# Designing an antibody Fv against a collagen-like protein from Gracilibacillus

Target sequence: MKKSQPYLSLPTISTPTMKHMKLPKNVEILTFVTTSDGEKREYDAEDHHLSESIELFDVEEVSYMLLFVNGMLQPSTHYTVAQGKLVFLTDDVPEKNVPIILQMVKVR

Starting Fv, numbered sequentially along each chain: VH: QVQLQQSGSELVRPGASVKLSCKASGYTFRSSFMHWVKQRPGQGLEWIGTIITNNGFAYYDEKFKNKATLTVDTSSSTAFMQLSSLTSEDSAVYFCTRELSTPRRYLAFAYWGQGTLVTVSA VL: QAVVTQESALTTSPGETVTLTCRSSTGAVTNRHYANWVQEKPDHFFTGLIGDTKKRAPGVPARFSGSLIGHKAALTITGAQTEDESVYFCALEYKDVWVFGGGTKLTVL

Predicted starting complex, target first:
């Protein structure tokens, strides 16, 4: 019985597998809630309308985030979170008096 | 230590364009907000606009929207401002200045370049 | 459009306390204007001193303090020194647009 391997195969990058898969130990969720004034592009923790104090996560620390403007989910290319600020990257900003809800989720 | 090194002075004719540079060192360039400021004698300081250095998004004072264009090259840690359709009103010293990051906007103009003199002369 | 107004000039002496003010044409200055103070020394040497109304930049001497006084932003120098002779600009933020004051020339004799 001969199972020939007549030449070295090219090195392969392993298919993506979870070599060490663990269930998440913590899910940390931040919900930032504010209302547009029709003019602001940048929002920070002082704009949060709920009673508890918050600090926005750095976008590189989160697993995902969702931004809703007037109940409409926004494409991830339309905004960023940087240096503790939510910043709209579009030419215009949300209309006056519409709700802005950002949810940032860390899964560890 | 943070340093912002700006390009040398420019003498240009009306109607031309100029591109000013601001090379950053001593910090992580991608993680900052950078402002550009105009200084004319007797006119004080004017904020031109801001660029987010991680993605190159820029926004401006209304007065400068059709005058200035802000860009970045992250591989060289350099910010740029192009001024177009130059007139004598554009003769000034132009500064780049770096916002010091935190969860709040507490030091918008923390570190300054040395300035670039632009002279528009017929 | 908002106008930010500062004293054009002030004179003080070494060891004295001096207060520079920063007024908004739109009304009272509040913490939501995020007042910044910047020092200009000769040959366009700019240094940030204060941001977010009262927070000192790293390395800024404790004699510099920021506050809100009488509906204005204020920069107070407690125990002025001869090296504090400079031009001081304030800047206020109006919905992501920054407006500078005209600057105050401080003379220390």
């Amino acid at each position: 019985m001969k199972k020939s391997q007549p030449y070295l195969s090219l090195p392969t990058i392993s298919t993506p597998t979870m070599k060490h898969m663990k269930l998440p130990k913590n899910v940390e969720i931040l919900t930032f809630v504010t209302t547009s004034d029709g003019e602001k592009r940048e929002y920070d923790a002082e704009d949060h309308h709920l009673s508890e104090s918050i600090e926005l996560f750095d976008v590189e620390e989160v697993s995902y985030m969702l931004l809703f403007v007037n109940g409409m989910l926004q494409p991830s290319t339309h905004y960023t979170v940087a240096q503790g600020k939510l910043v709209f990257l579009t030419d215009d900003v949300p209309e006056k008096n519409v709700p802005i809800i950002l949810q940032m989720v860390k899964v560890r | 230590q943070v340093q912002l090194q700006q390009s040398g002075s420019e003498l240009v004719r009306p109607g031309a364009s100029v591109k000013l540079s601001c090379k950053a060192s001593g910090y992580t360039f991608r993680s900052s907000f950078m402002h550009w400021v105009k200084q004319r004698p007797g006119q004080g300081l004017e904020w031109i606009g801001t660029i987010i250095t991680n993605n190159g998004f820029a926004y401006y004072d209304e007065k400068f929207k059709n005058k200035a264009t802000l860009t970045v090259d992250t591989s060289s840690s350099t910010a740029f401002m192009q001024l177009s359709s130059l007139t004598s009103e554009d003769s000034a010293v132009y500064f780049c200045t770096r916002e010091l990051s935190t969860p709040r906007r507490y030091l918008a103009f923390a570190y300054w370049g040395q300035g670039t003199l632009v002279t528009v002369s017929a | 459009q908002a106008v930010v107004t500062q004293e054009s000039a002030l004179t003080t002496s070494p060891g004295e306390t001096v207060t520079l003010t920063c007024r908004s044409s739109t009304g009272a200055v509040t913490n939501r204007h995020y007042a910044n103070w910047v020092q200009e020394k000769p040959d366009h040497f700019f240094t940030g001193l204060i941001g977010d109304t009262k927070k000192r930049a790293p390395g800024v001497p404790a004699r510099f303090s920021g506050s809100l006084i009488g509906h204005k932003a204020a920069l107070t120098i407690t125990g002025a020194q001869t090296e504090d002779e400079s031009v001081y600009f304030c800047a206020l933020e109006y919905k992501d647009v920054w407006v500078f004051g005209g600057g105050t020339k401080l003379t220390v004799l």

All structures and outcomes here are computed rather than measured, and real binding may differ.

## 1. VH Pro103→Gln and VL Asp96→Glu

VH Pro103, in CDR-H3, rests against target Glu55. VL Asp96, in CDR-L3, packs against target Arg41 and Glu42 and hydrogen-bonds to their backbone, despite sharing the charge of Glu42. Mutating both is predicted to impair binding, and no reliable pose emerges. A looser CDR-H3 or an overlong acidic side chain could be responsible.

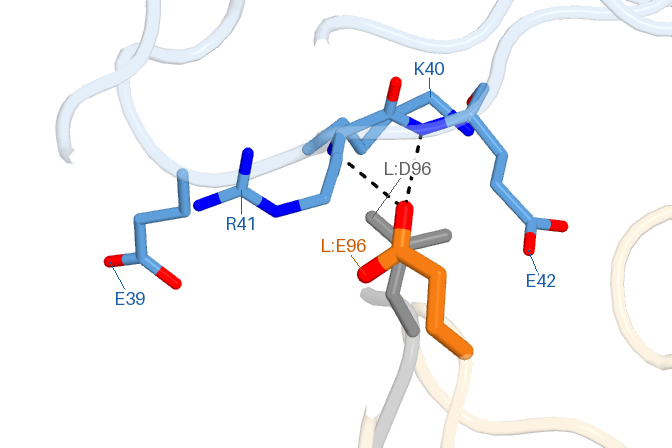
VL Asp96→Glu beside target Lys40, Arg41 and Glu42, with the old side chain gray, the new one orange and target residues blue. In every panel, a dashed line is a polar contact in that particular model; the description keeps to bonds found in a majority of the models.

## 2. VH Leu107→Ile

VH Leu107, in CDR-H3, has no lasting contact with the target. The isoleucine variant is thought to be much less able to bind and cannot be placed with confidence. Contacts do not explain this, though branching nearer the backbone may disturb the loop.

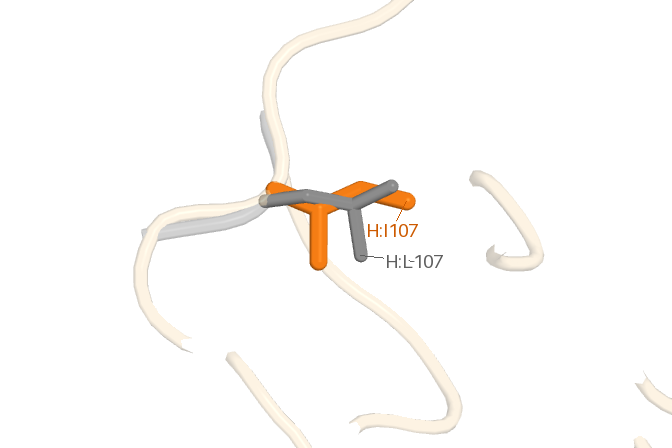
VH Leu107→Ile overlaid on the parent's pose, with no target residue near enough to draw.

## 3. VH Phe57→Val

VH Phe57, in CDR-H2, lies against target Arg41 and Leu89. With valine here, the Fv is expected to bind far worse, and its position becomes uncertain. An aromatic ring suits both an arginine's flat face and a leucine, and valine is probably too short to span them.

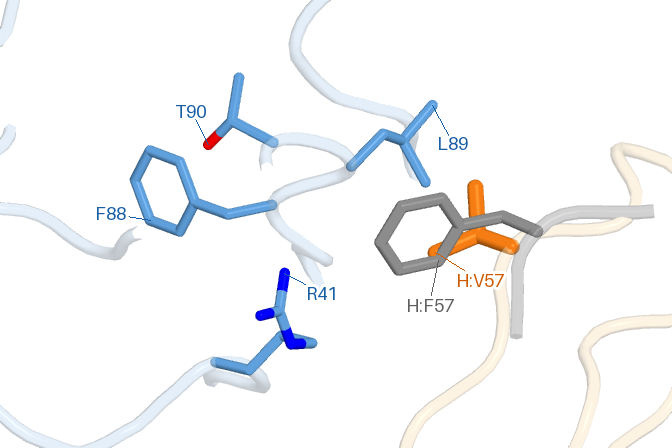
VH Phe57→Val overlaid on the parent's pose, near target Arg41 and Leu89.

## 4. VH Phe57→Val and VL Lys95→Arg

The Phe57 mutation is now paired with one at VL Lys95, in CDR-L3, which forms a salt bridge with target Asp37 and packs against Glu39 and Lys40. The variant is predicted to perform far worse than the parent sequence, with no dependable pose. Val57 alone does similar damage, so little can be learned about arginine.

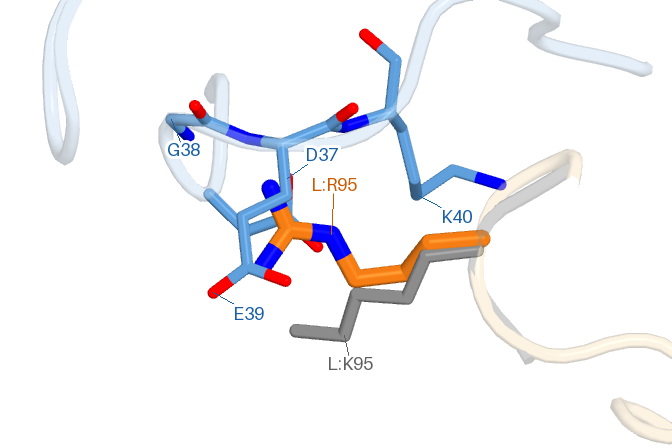
VL Lys95→Arg overlaid on the parent's pose, near target Asp37, Glu39 and Lys40.

## 5. VH Phe33→Gly

VH Phe33, in CDR-H1, covers target Ala82, Gln83, Lys85 and Val87. The computed consequence of glycine is a large loss in complex formation, and the Fv finds no settled position. Removing the ring probably leaves a cavity over this largely nonpolar patch.

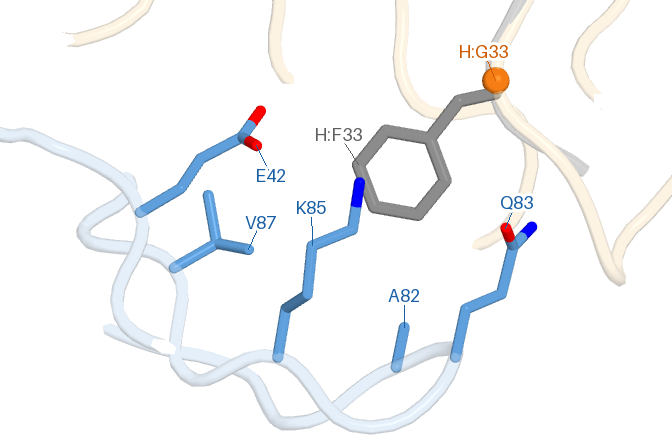
VH Phe33→Gly overlaid on the parent's pose, near target Ala82, Gln83, Lys85 and Val87.

## 6. VH Asn55→Ala

VH Asn55, in CDR-H2, only grazes target Thr80 and Leu89. Alanine merits attention because it improves predicted binding. It packs against Leu89, and neighboring VH Asn54 gains a hydrogen bond to Thr80, although VH Arg104 loses its salt bridge with target Glu46. A methyl group likely suits the leucine better than a polar amide. This variant becomes the parent sequence.

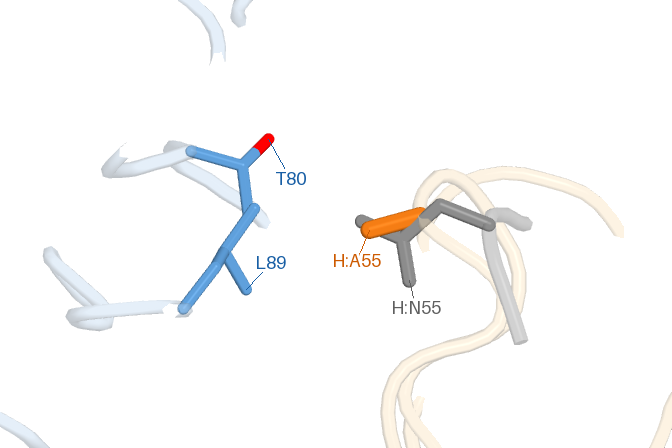
VH Asn55→Ala beside target Thr80 and Leu89.

## 7. VH Leu100→Gly

VH Leu100, in CDR-H3, makes marginal contact with target Gln83. Glycine is thought to leave the Fv less able to bind. Its backbone hydrogen-bonds to Gln83, but VH Pro103 comes away from target Glu55. The leucine may support the loop's shape.

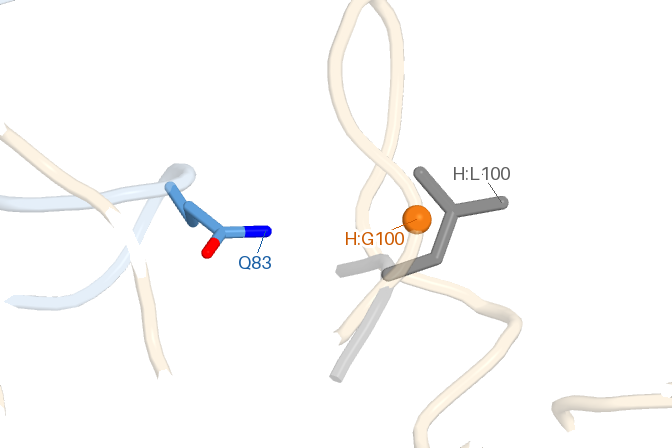
VH Leu100→Gly beside target Gln83.

## 8. VL Asp96→Trp

VL Asp96 now packs against target Arg41 and Glu42 and hydrogen-bonds to the Arg41 backbone. With tryptophan, modelled binding ends up far worse, and no credible pose is found. The like charge near Glu42 is gone, but the bulky ring probably cannot fit against this target loop or replace the aspartate's hydrogen bonding.

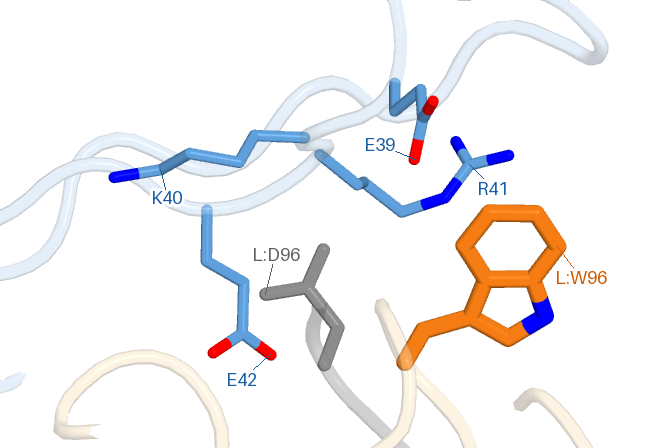
VL Asp96→Trp beside target Lys40, Arg41 and Glu42.

## 9. VH Thr102→Ser

VH Thr102, in CDR-H3, leans on target Gln83. The serine variant is predicted to perform on par with the parent sequence. Serine keeps no regular target contact, suggesting that the threonine's packing contributes little. The parent keeps threonine.

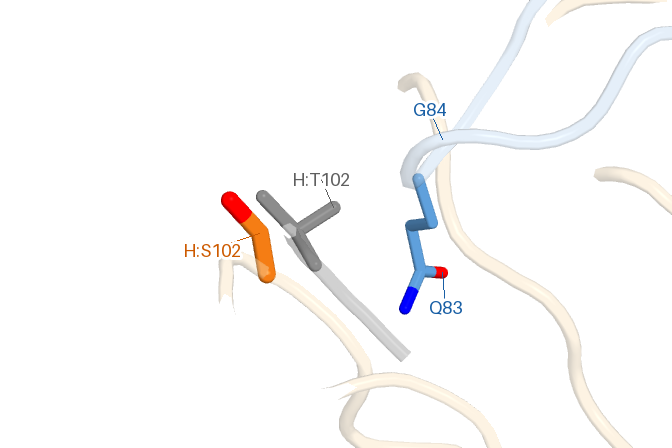
VH Thr102→Ser beside target Gln83 and Gly84.

## 10. VH Ser31→Asn and VH Leu107→Ile

VH Ser31, in CDR-H1, brushes target Glu60, Ala82 and Gln83, while VH Leu107 has no stable target contact. The expected consequence of mutating both is a loss of binding. Asn31 hydrogen-bonds to target Asp58 and, through its backbone, to Gln83, and Ile107 still makes no steady contact. Given variant 2, isoleucine may be the liability, but the effect of asparagine is not isolated.

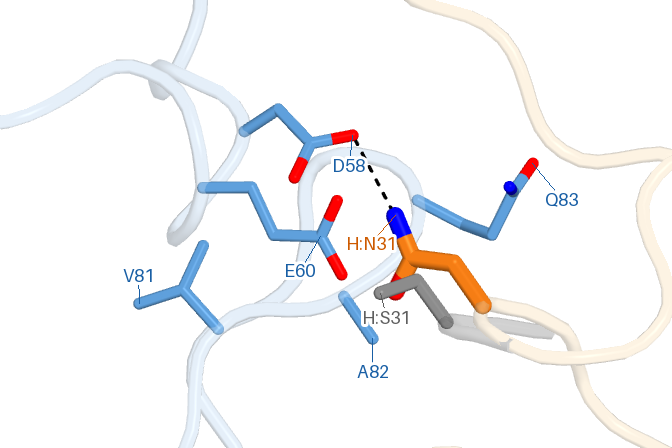
VH Ser31→Asn beside target Asp58, Glu60, Ala82 and Gln83.

## 11. VH Ser101→Val

VH Ser101, in CDR-H3, packs against target Gln83. Valine is notable for severely impairing predicted binding, leaving no trustworthy pose. A branched, nonpolar side chain may crowd a position suited to a small polar one.

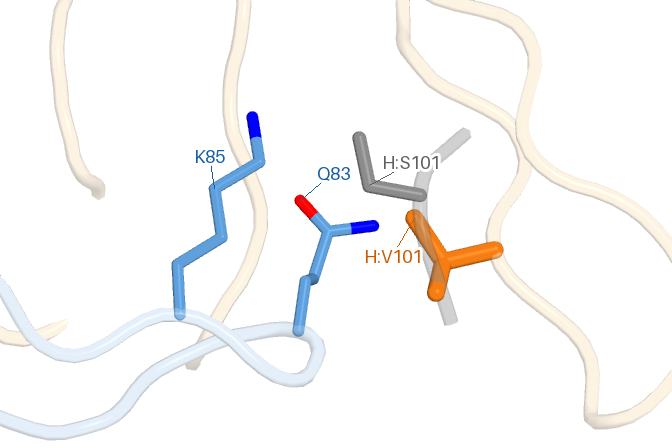
VH Ser101→Val beside target Gln83 and Lys85.

## 12. VH Ser31→Gly

VH Ser31 still sits at the fringe of target Glu60, Ala82 and Gln83. The glycine variant is thought to be better able to bind. Gly31 merely skims Ala82 and Gln83, so no new contact explains the gain, though added backbone freedom may help CDR-H1 settle. This variant becomes the parent sequence.

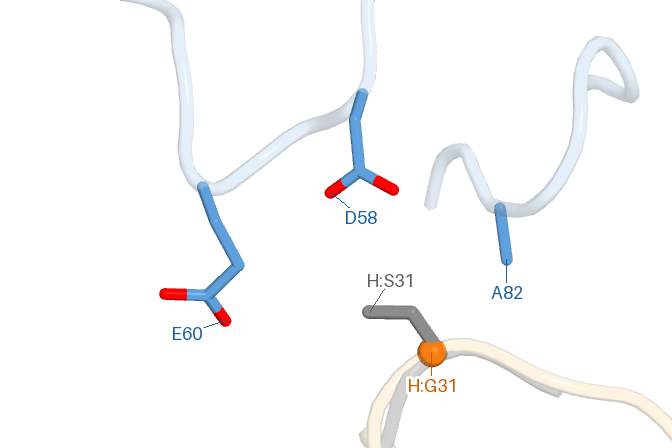
VH Ser31→Gly near target Asp58, Glu60 and Ala82.

## 13. VH Leu100→Gly with Gly31 present

VH Leu100 remains in light contact with target Gln83. With glycine here, the Fv is again expected to bind worse. The backbone hydrogen bond to Gln83 reappears, but this time VH Ser101 loses its packing on that residue. In both backgrounds a nearby contact slips, consistent with leucine bracing CDR-H3.

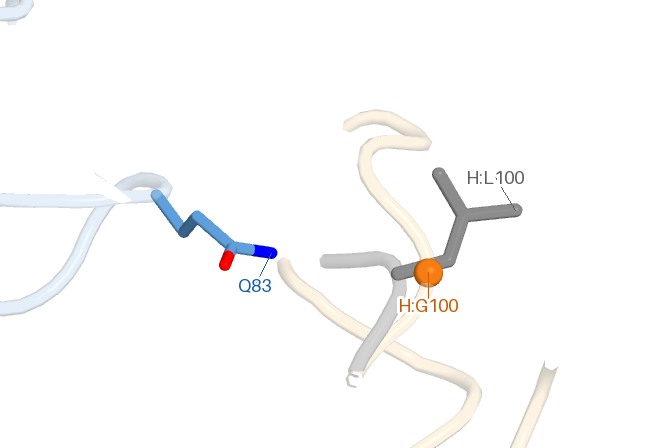
VH Leu100→Gly next to target Gln83.

## 14. VH Ile52→Val and VL Glu93→Lys

VH Ile52, in CDR-H2, packs against target Val87. VL Glu93, in CDR-L3, sits near the like charge of target Glu42. The double variant is predicted to perform far better than the parent sequence.

Val52 packs against target Thr80 instead, and Lys93 forms a salt bridge with Glu42, although it also lies near positively charged target Lys85. VL Asp96 gains packing on target Lys40, while VH Tyr106 stops packing on Lys85. Turning repulsion into attraction is a plausible cause, but neither mutation is tested alone. Both pass into the parent sequence.

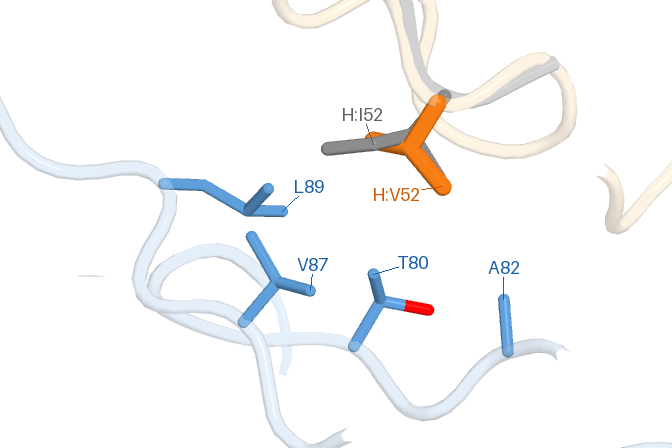
VH Ile52→Val beside target Thr80, Ala82, Val87 and Leu89.

## 15. VH Asn54→Tyr and VL Tyr34→Lys

VH Asn54, in CDR-H2, hydrogen-bonds to target Thr80, and VL Tyr34, in CDR-L1, to target Asp44. The computed consequence of replacing both is a large loss of binding.

Lys34 forms salt bridges with target Asp44 and Glu46, VL Lys95 gains one with Glu39, and VH Phe57 reaches Thr90. However, Tyr54 hardly meets Thr80, VH Val52 loses its packing there, and VH Tyr106 loses a hydrogen bond to target Lys85. VL Asp52 also comes near the like charge of Glu46. These costs seem to outweigh the new charge pairs, though neither mutation can be singled out.

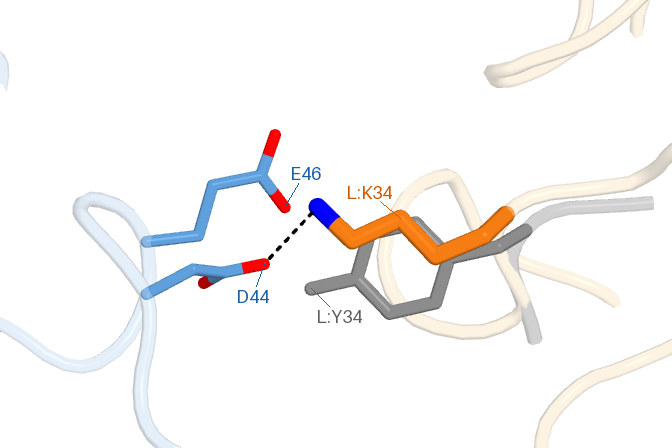
VL Tyr34→Lys beside target Asp44 and Glu46.

## 16. VH Phe33→Gly in the current parent

VH Phe33 still spans target Ala82, Gln83, Lys85 and Val87. Glycine again sharply impairs predicted binding and leaves the pose unresolved. Gains elsewhere apparently cannot replace this ring.

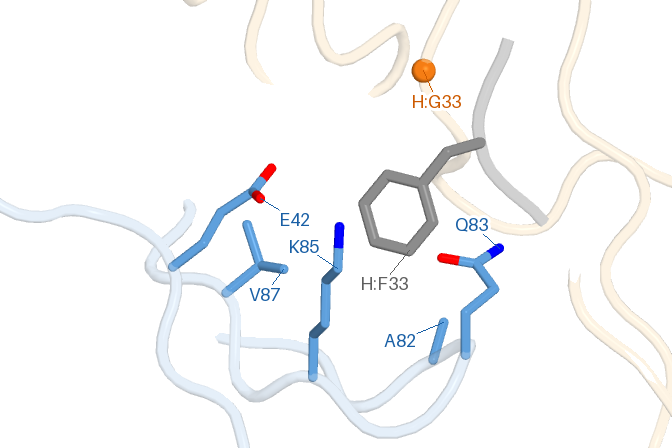
VH Phe33→Gly beside target Ala82, Gln83, Lys85 and Val87.

## 17. VL Asp96→Glu

VL Asp96 packs against target Lys40 and Arg41 and hydrogen-bonds to the backbone of Arg41 and Glu42. Glutamate is thought to leave the Fv less able to bind. It packs only against Glu42, and the hydrogen bonds disappear. The extra methylene probably pushes the carboxylate out of register with the target backbone.

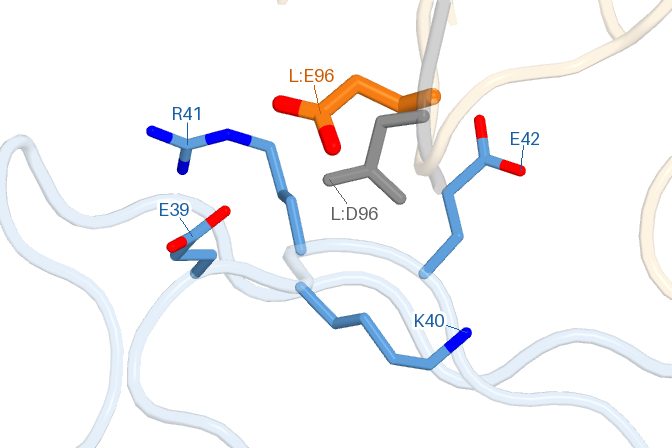
VL Asp96→Glu next to target Lys40, Arg41 and Glu42.

## 18. VH Val52→Gly

VH Val52 rests on target Thr80. With glycine, the Fv is expected to bind far worse. Position 52 loses steady contact with the target, and the hydrogen bond from VH Tyr106 to target Lys85 disappears. A nonpolar side chain seems necessary to fill this space.

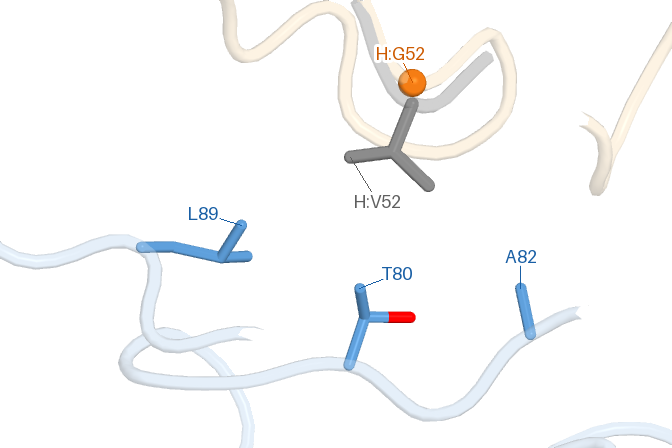
VH Val52→Gly near target Thr80, Ala82 and Leu89.

## The resulting design

Variant 14 is the best overall, carrying VH Ser31→Gly, Ile52→Val and Asn55→Ala with VL Glu93→Lys. Its interface is modelled with confidence, and its predicted binding is far better than that of the starting Fv.

Final sequence: VH: QVQLQQSGSELVRPGASVKLSCKASGYTFRGSFMHWVKQRPGQGLEWIGTIVTNAGFAYYDEKFKNKATLTVDTSSSTAFMQLSSLTSEDSAVYFCTRELSTPRRYLAFAYWGQGTLVTVSA VL: QAVVTQESALTTSPGETVTLTCRSSTGAVTNRHYANWVQEKPDHFFTGLIGDTKKRAPGVPARFSGSLIGHKAALTITGAQTEDESVYFCALKYKDVWVFGGGTKLTVL

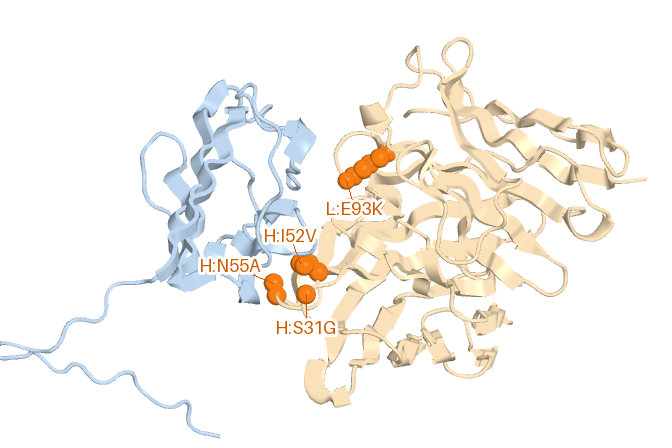
The final complex, with the target pale blue, the Fv pale orange and the side chains that differ from the start as orange spheres.

## What the predictions favor

Around the target surface from Thr80 to Leu89, the predictions favor close packing: aromatic rings at VH 33 and 57, a compact hydrophobic residue at VH 52 and alanine at VH 55. VH Asn54 supplies a hydrogen bond to Thr80, and VH Glu99 and Tyr106 engage target Lys85. Near target Gln83, glycine is preferred at VH 31 and serine at VH 101, while VH 102 accepts serine or threonine.

Along the charged target stretch from Asp37 to Asp47, they favor well-placed polar groups. VL Lys95 pairs with Asp37, VL Lys93 with Glu42 and VL Arg32 with Asp47, while VH Tyr59 and VL Tyr34 hydrogen-bond to Glu42 and Asp44. Most of these are not tested individually. VL 96 is best served by a short aspartate that meets the target backbone.

The predictions argue against removing the VH aromatic rings or the side chain at VH 52, enlarging VL Asp96 or VH Ser101, and replacing the CDR-H3 leucines at VH 100 and 107, which make little direct contact. New hydrogen bonds and salt bridges are no assurance of better predicted binding, especially when existing contacts are lost.